Engineer: The target is an Asp23/Gls24 family envelope stress response protein from Streptomycetaceae.

Target sequence: MRQPAQRASSREMSVLARTTAGGAALAVPGVVDLQPGLLDAVAQVSGGLLPGRVPGVTTRVLDGVLHVDVQFRAAADHRVLDVARAVRTAVTAEVRERTGHQRVVVHVLVTDAGV

Starting minibinder: MRLSELGKLEGEERPVRDVRSGVTYLAYARFNPATRILSLTFDKDRPVDGDPNDLASRRSATIELDGRRYPVNFSLYDNDDDDSVFTLTSRLRP

Modelled complex:
């Protein structure tokens, strides 16, 4: 049994999920930028070069469900809830398609930082 | 201001008035006194005079809750398959 290889494959899936989610969110009209959290800021300082790191996006698997957290700023001329719901829908669809993971839950946090 | 009174009234919707527009919304209100975070959860399926998405889209507002005014700067949280609800949060000033 290859525990190290299995962990690397899980890491590769998490990287794919995060990069897919970030790209999908940024493509939604009304998304200004991804907003990094505290852990994102620490990772940037520590290495700044961690492959697959996407500021504002985290992933974890819990009970067979892939949870994706996306934090972003919405443009001031867009309705915030409409943008949030569009991001949730787009990220869910793209992550399912790219990773093959069927059970995906997307958590959206929109900060008050209009443009 | 008696922020602890906000926590005692959980479980029922209460009127939240946007002072600038005069529009009154209904929300479940919760206040965490340790973090000073006010949370307003809206049920979009209830009949209301205003669309709470209008409140969510403001950069800043002053709301009236239980006869007291609070300057707020909302963040929106949306995290489930039930599109009937969403939550606005703001840290209240000391």
């Amino acid at each position: 049994m290859r525990q190290p290889a299995q962990r690397a494959s899980s890491r590769e899936m998490s990287v794919l999920a995060r990069t897919t989610a970030g790209g999908a969110a940024l493509a939604v009209p009304g998304v200004v930028d991804l907003q990094p959290g505290l852990l994102d800021a620490v990772a940037q300082v520590s290495g700044g070069l961690l492959p697959g790191r996407v500021p504002g996006v985290t992933t974890r698997v819990l009970d067979g469900v892939l949870h994706v957290d996306v934090q972003f700023r919405a443009a001031a001329d867009h309705r915030v809830l409409d943008v949030a719901r569009a991001v949730r829908t787009a990220v869910t669809a793209e992550v399912r398609e790219r990773t093959g993971h069927q059970r995906v839950v997307v958590h959206v946090l929109v900060t008050d930082a209009g443009v | 201001m008696r922020l602890s009174e906000l926590g005692k009234l959980e479980g029922e919707e209460r009127p939240v008035r946007d002072v600038r527009s005069g529009v009154t919304y209904l929300a479940y209100a919760r206040f965490n006194p340790a973090t000073r975070i006010l949370s307003l959860t809206f049920d979009k399926d209830r009949p209301v005079d205003g669309d709470p998405n209008d409140l969510a889209s403001r950069r800043s507002a002053t709301i009236e809750l239980d006869g007291r005014r609070y300057p707020v700067n909302f963040s929106l949280y949306d995290n489930d398959d039930d599109d009937s609800v969403f939550t606005l949060t703001s840290r209240l000033r000391p």

Analyst: All structures and binding changes here are computed predictions, with no measurement to confirm them.

Engineer: With the starting design as the reference, what does D54P do? Binder D54, in the first helix, forms a salt bridge with target R79.

Analyst: It is predicted to weaken binding greatly, and the variant has no reliable bound structure. Proline removes the charge and a backbone hydrogen bond donor, so it may disturb a helix that carries several interface residues.

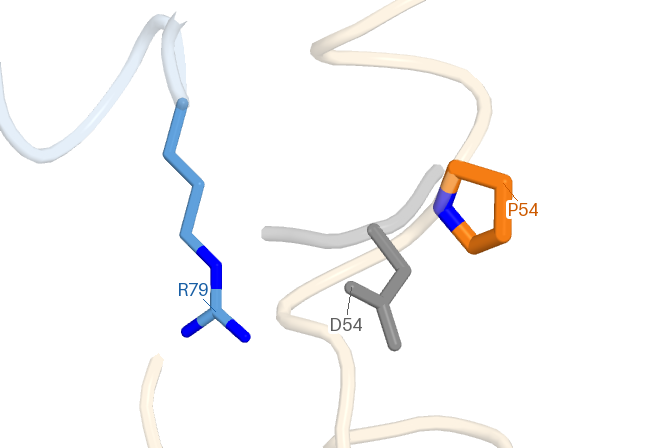
Binder D54P beside target R79, with the old side chain gray, the new one orange and the target blue. Dashes in these pictures mark polar contacts in a single prediction; some don't hold up in repeat predictions, and the text doesn't count them.

Engineer: What about L76I? Binder L76, in strand 6, rests against target V80, L81 and V110, and makes a backbone hydrogen bond with that V110.

Analyst: This variant scores far below the reference, and its placement is uncertain. Isoleucine is just as large as leucine but branches nearer the backbone, which suggests that this hydrophobic patch is selective about shape.

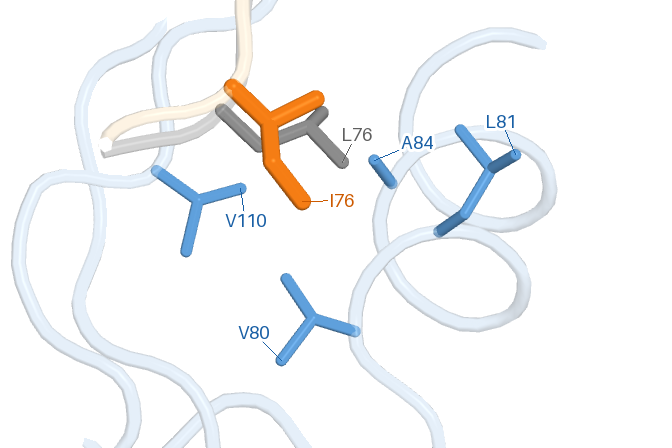
Binder L76I with target V80, L81, A84 and V110.

Engineer: And L76I together with D78N? Binder loop residue D78 forms salt bridges with target R85 and R88, and pairs its backbone with target V108.

Analyst: The predicted effect is strongly negative, again without a dependable pose. Asparagine cannot form those salt bridges, but L76I is already very unfavorable alone, so the cost of D78N is unknown.

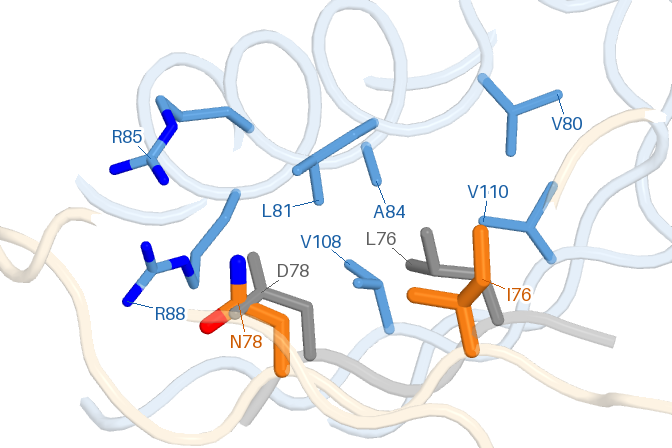
Binder L76I and D78N with target V80, L81, R85, R88, V108 and V110.

Engineer: Suppose D54I replaces the partner of target R79, while N73K changes a binder loop residue with no consistent target contact.

Analyst: The pair is computed to be unfavorable, so the starting design remains the reference. No trustworthy pose emerges. Removing an acid and adding a base may suit this arginine-rich surface poorly, though neither replacement can be singled out.

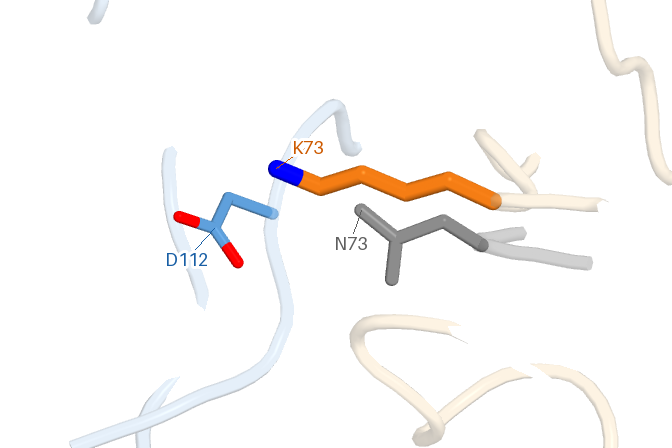
Binder N73K with target D112.

Engineer: Binder K44 sits in a loop near target R85, another positive charge. How does K44E fare?

Analyst: It is predicted to strengthen binding and becomes the reference. E44 forms a salt bridge with target R85, while binder N53 loses a hydrogen bond to target D82. Turning repulsion into attraction probably outweighs that loss.

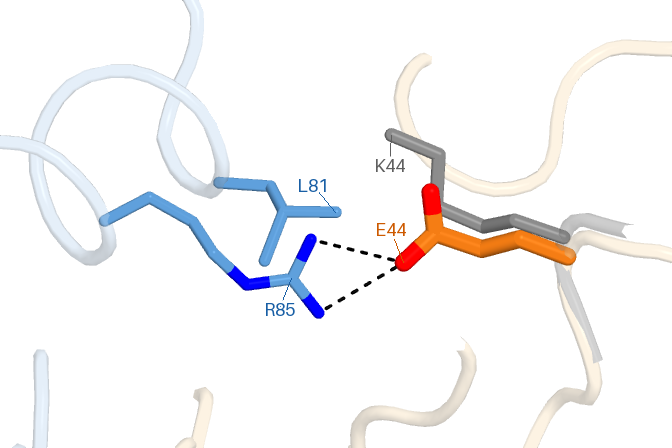
Binder K44E with target L81 and R85.

Engineer: In the binder helix, N53 lies against target R79 and hydrogen bonds to the backbone of target L81. What happens with N53A?

Analyst: The predicted effect is neutral, and N53 stays. Alanine only grazes those two residues. The salt bridge from binder D54 to target R79 also goes, as does the hydrogen bond from binder S57 to target V80. The contacts do not explain why this costs so little.

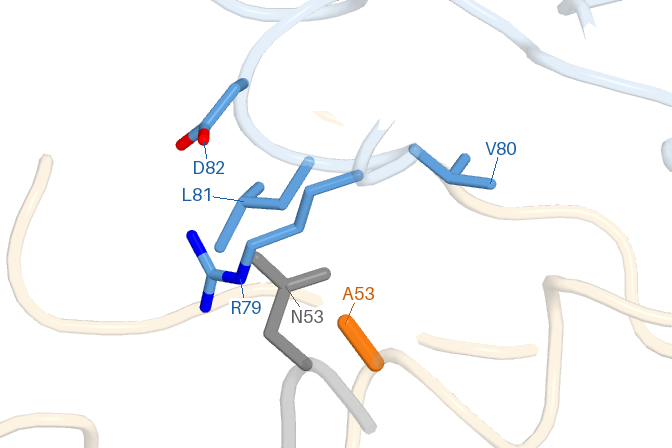
Binder N53A with target R79, V80, L81 and D82.

Engineer: Binder loop residue F74 just brushes target D112. What does F74R do?

Analyst: The variant is expected to be a much weaker binder, and it cannot be placed reliably. So faint a contact hardly accounts for that. Perhaps the phenylalanine supports the binder's own fold next to strand 6, in a way a charged side chain cannot.

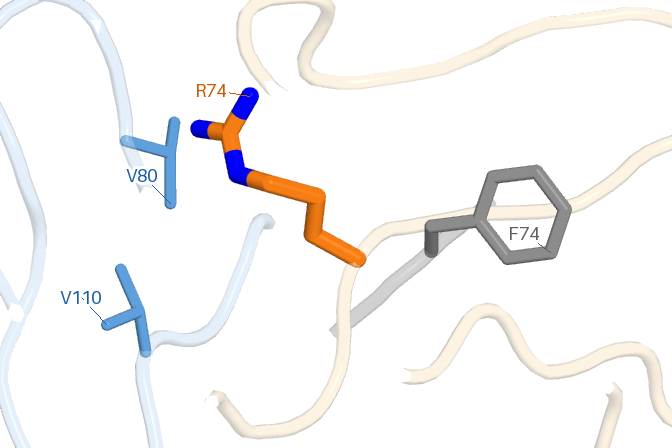
Binder F74R laid onto the earlier design's pose, with target V80 and V110.

Engineer: How about L76F, at the binder leucine that meets target V80, L81 and V110?

Analyst: It scores far below the reference, with no credible bound arrangement. The ring is probably too bulky. Taken with the isoleucine result, this suggests that hydrophobicity alone is not enough and leucine's shape matters.

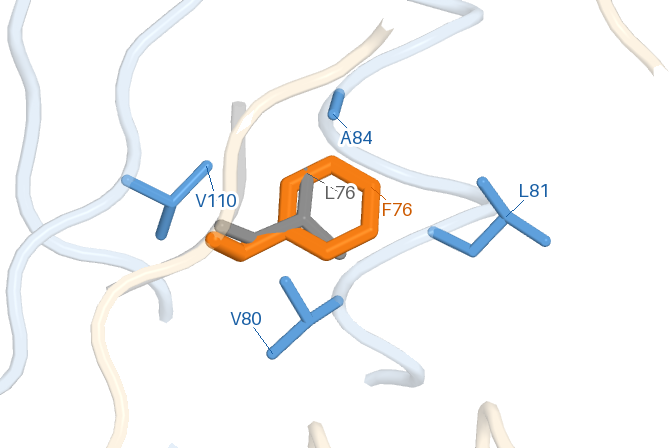
Binder L76F with target V80, L81, A84 and V110.

Engineer: Binder D81 is in a loop and has no lasting contact with the target. What is the effect of D81Y?

Analyst: It is computed to be favorable and joins K44E in the reference. The tyrosine lies against target H67, V105 and H107. Elsewhere, binder S4 gains a hydrogen bond to target R60 and contact with target H107, and binder D80 meets target V105. The ring likely extends the interface over a surface that aspartate leaves uncovered.

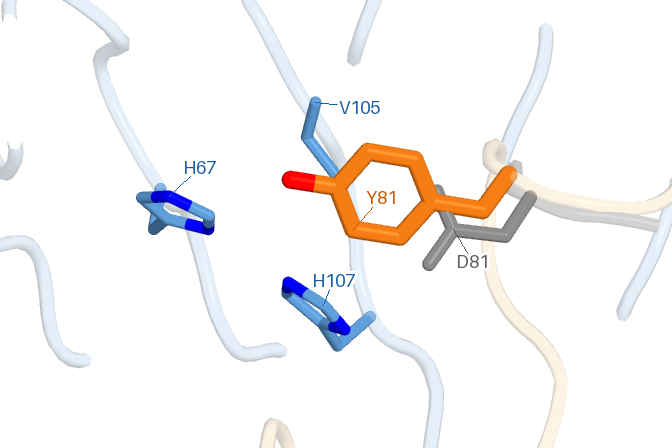
Binder D81Y with target H67, V105 and H107.

Engineer: Binder E44 now has its salt bridge with target R85. What follows from E44Q?

Analyst: Predicted binding is essentially unchanged, and the reference keeps E44. Glutamine hydrogen bonds to target R85, while binder S4 loses contact with target H107. Since a neutral partner does about as well, the benefit of K44E may come largely from removing the lysine.

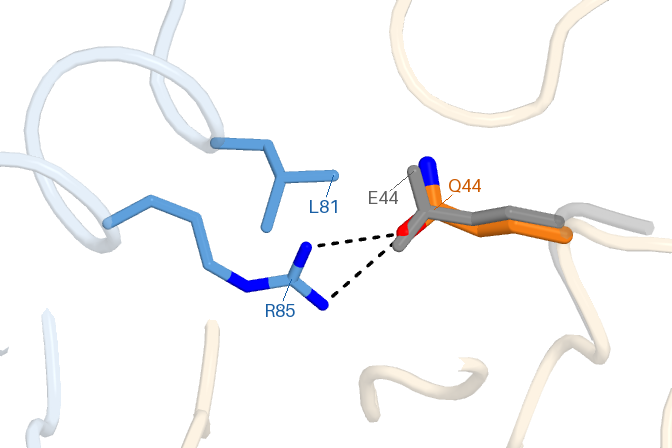
Binder E44Q with target L81 and R85.

Engineer: What does L76F do in this reference, where the leucine still touches target V80, L81 and V110?

Analyst: Once more it is predicted to weaken binding sharply, leaving the pose unresolved. The added contacts of binder Y81 apparently cannot make up for a poor fit here.

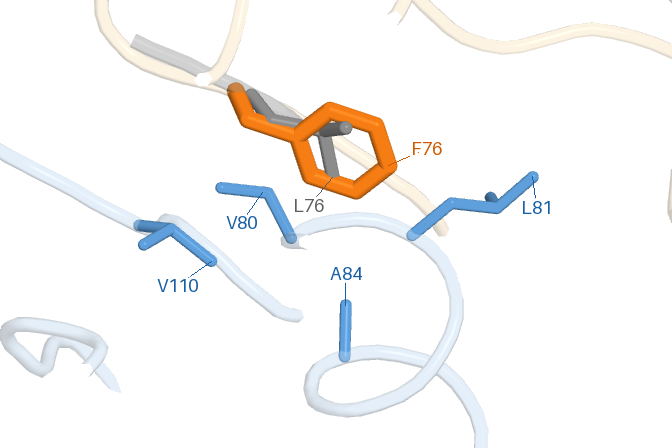
Binder L76F among target V80, L81, A84 and V110.

Engineer: Binder helix residue S57 hydrogen bonds to the backbone of target V80. How does S57Q compare?

Analyst: It scores above the reference and is carried forward. Glutamine bonds to the backbones of both target H78 and V80, probably because its longer side chain reaches farther and its amide can both donate and accept. Binder L3 and S75 gain contact with target H107 and L109, respectively. Some packing by binder S4 and N53 is lost, along with the bridge from binder D54 to target R79, which again looks dispensable.

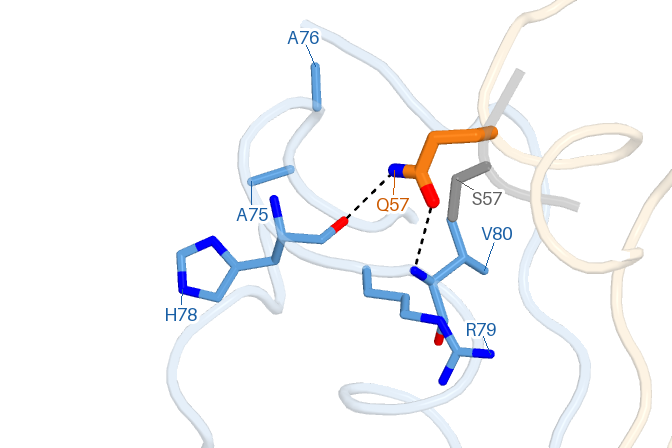
Binder S57Q with target A75, A76, H78, R79 and V80.

Engineer: In strand 7, binder F86 leans on target L81. What about F86D?

Analyst: The predicted effect is strongly negative, and no convincing complex forms in the model. Aspartate would remove hydrophobic cover from target L81 and put a charge beside it. It may also unsettle the binder's strand.

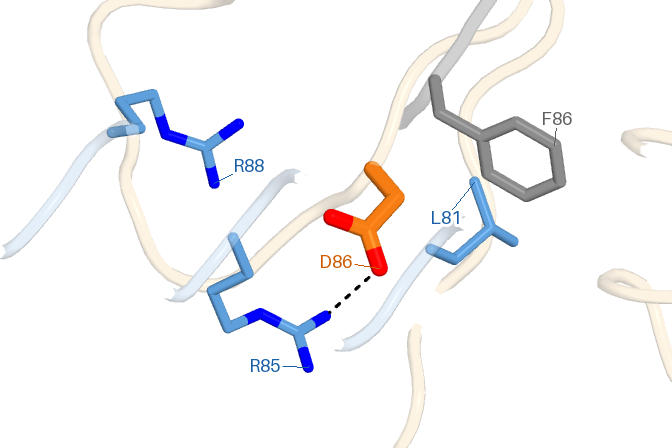
Binder F86D with target L81, R85 and R88.

Engineer: Consider Y77W with D80P. Binder Y77, in strand 6, touches and hydrogen bonds to target H107. Binder loop residue D80 contacts target R88, V105 and V106, with a salt bridge to that arginine and hydrogen bonds to target T92 and the V106 backbone.

Analyst: This variant is expected to be a stronger binder, and both replacements enter the reference. W77 rests on target L109, and P80 on target V105 and H107. Binder S75 gains a hydrogen bond to the backbone of target T111, while binder L3 loses contact with target D69, H107 and L109. Nonpolar packing along the target strand may repay the lost polar bonds, but neither replacement can be credited alone.

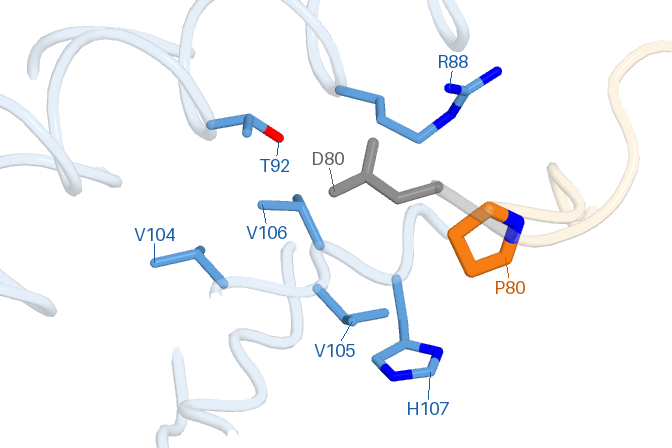
Binder D80P with target R88, T92, V105, V106 and H107.

Engineer: What of G50S with N53A? Binder loop residue G50 has no persistent target contact. N53 now touches target R79 and bonds to the backbones of target V80 and L81.

Analyst: The pair scores level with the reference and is not kept. S50 finds no steady partner, A53 touches target L81, and binder Q57 gains a backbone hydrogen bond with target G114. As before, the asparagine's hydrogen bonds seem expendable.

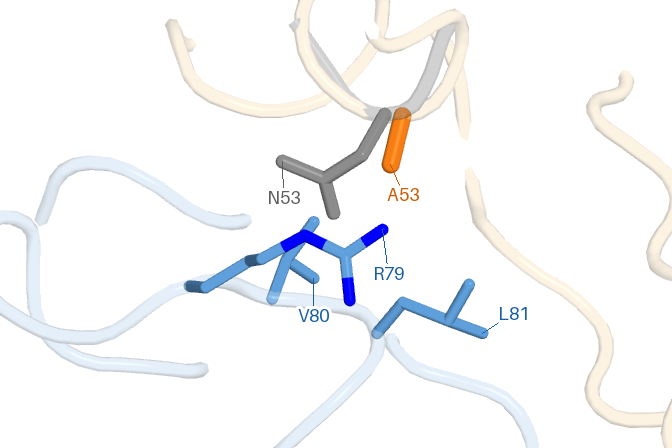
Binder N53A with target R79, V80 and L81.

Engineer: Binder V85, in strand 7, uses its backbone to hydrogen bond with target R85. What does V85E do?

Analyst: It is computed to be neutral, so valine stays. The backbone bond persists and the glutamate adds no salt bridge. A contact made through the backbone probably depends little on the side chain.

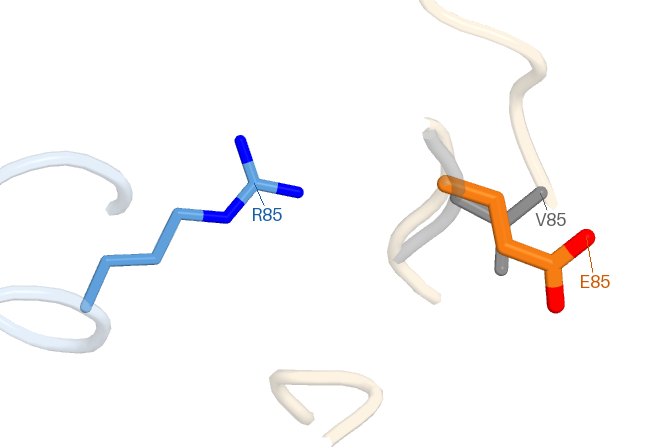
Binder V85E with target R85.

Engineer: And N53V with S75T? Binder N53 still meets target R79 and the V80 and L81 backbones. Binder S75, in strand 6, touches target T111 and bonds to its backbone.

Analyst: Together they are predicted to weaken binding, and the reference stands. V53 contacts target R79 and L81, and T75 contacts target L109 and T111, but the hydrogen bonds at both positions vanish. Binder L76 also loses touch with target V80. These beta-branched residues may shift the fit around that leucine, though their separate effects are unknown.

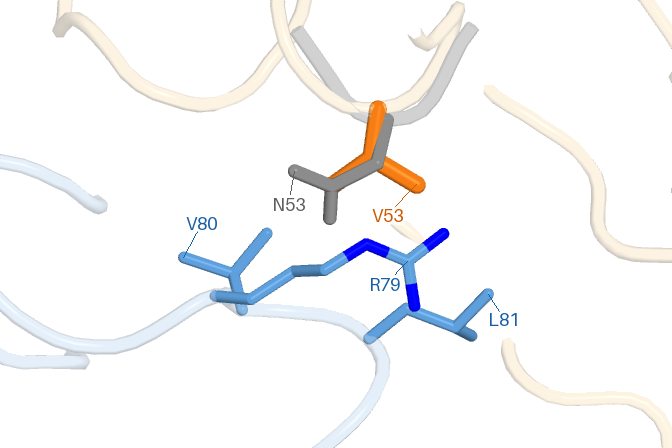
Binder N53V with target R79, V80 and L81.

Engineer: Which design comes out best overall?

Analyst: The one carrying K44E, S57Q, Y77W, D80P and D81Y. It is expected to be a much stronger binder than the start, and its interface is modelled with confidence.

Its sequence: MRLSELGKLEGEERPVRDVRSGVTYLAYARFNPATRILSLTFDEDRPVDGDPNDLAQRRSATIELDGRRYPVNFSLWDNPYDDSVFTLTSRLRP

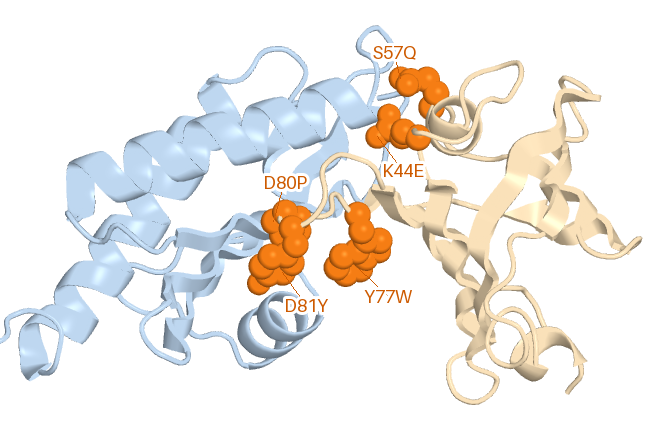
The whole final complex, with the target pale blue, the binder pale orange and side chains that differ from the start as orange spheres.

Engineer: So what does this target want from a binder?

Analyst: The predictions favor a hydrophobic center, with binder L76 on target V80, L81 and V110, and binder F86 on target L81. Binder L76 and D78 also pair their backbones with target V110 and V108. Along that same strand, they favor rings: binder Y81 over target V105 and H107, and W77 with P80, as a pair, over target L109, V105 and H107.

Around the center, the favored design meets the target's arginines with acids: binder D51 faces target R79, D78 faces target R85 and R88, and D83 faces target R88, although their individual worth is not isolated. Binder position 44 can be glutamate or glutamine, and glutamine is preferred to serine at 57 for reaching the target's loop backbone. Alanine at binder 53 and glutamate at binder 85 are tolerated.

The predictions argue against lysine at binder 44, proline at 54, arginine at 74, aspartate at 86, and isoleucine or phenylalanine at 76. They also disfavor the pairs D54I with N73K and N53V with S75T.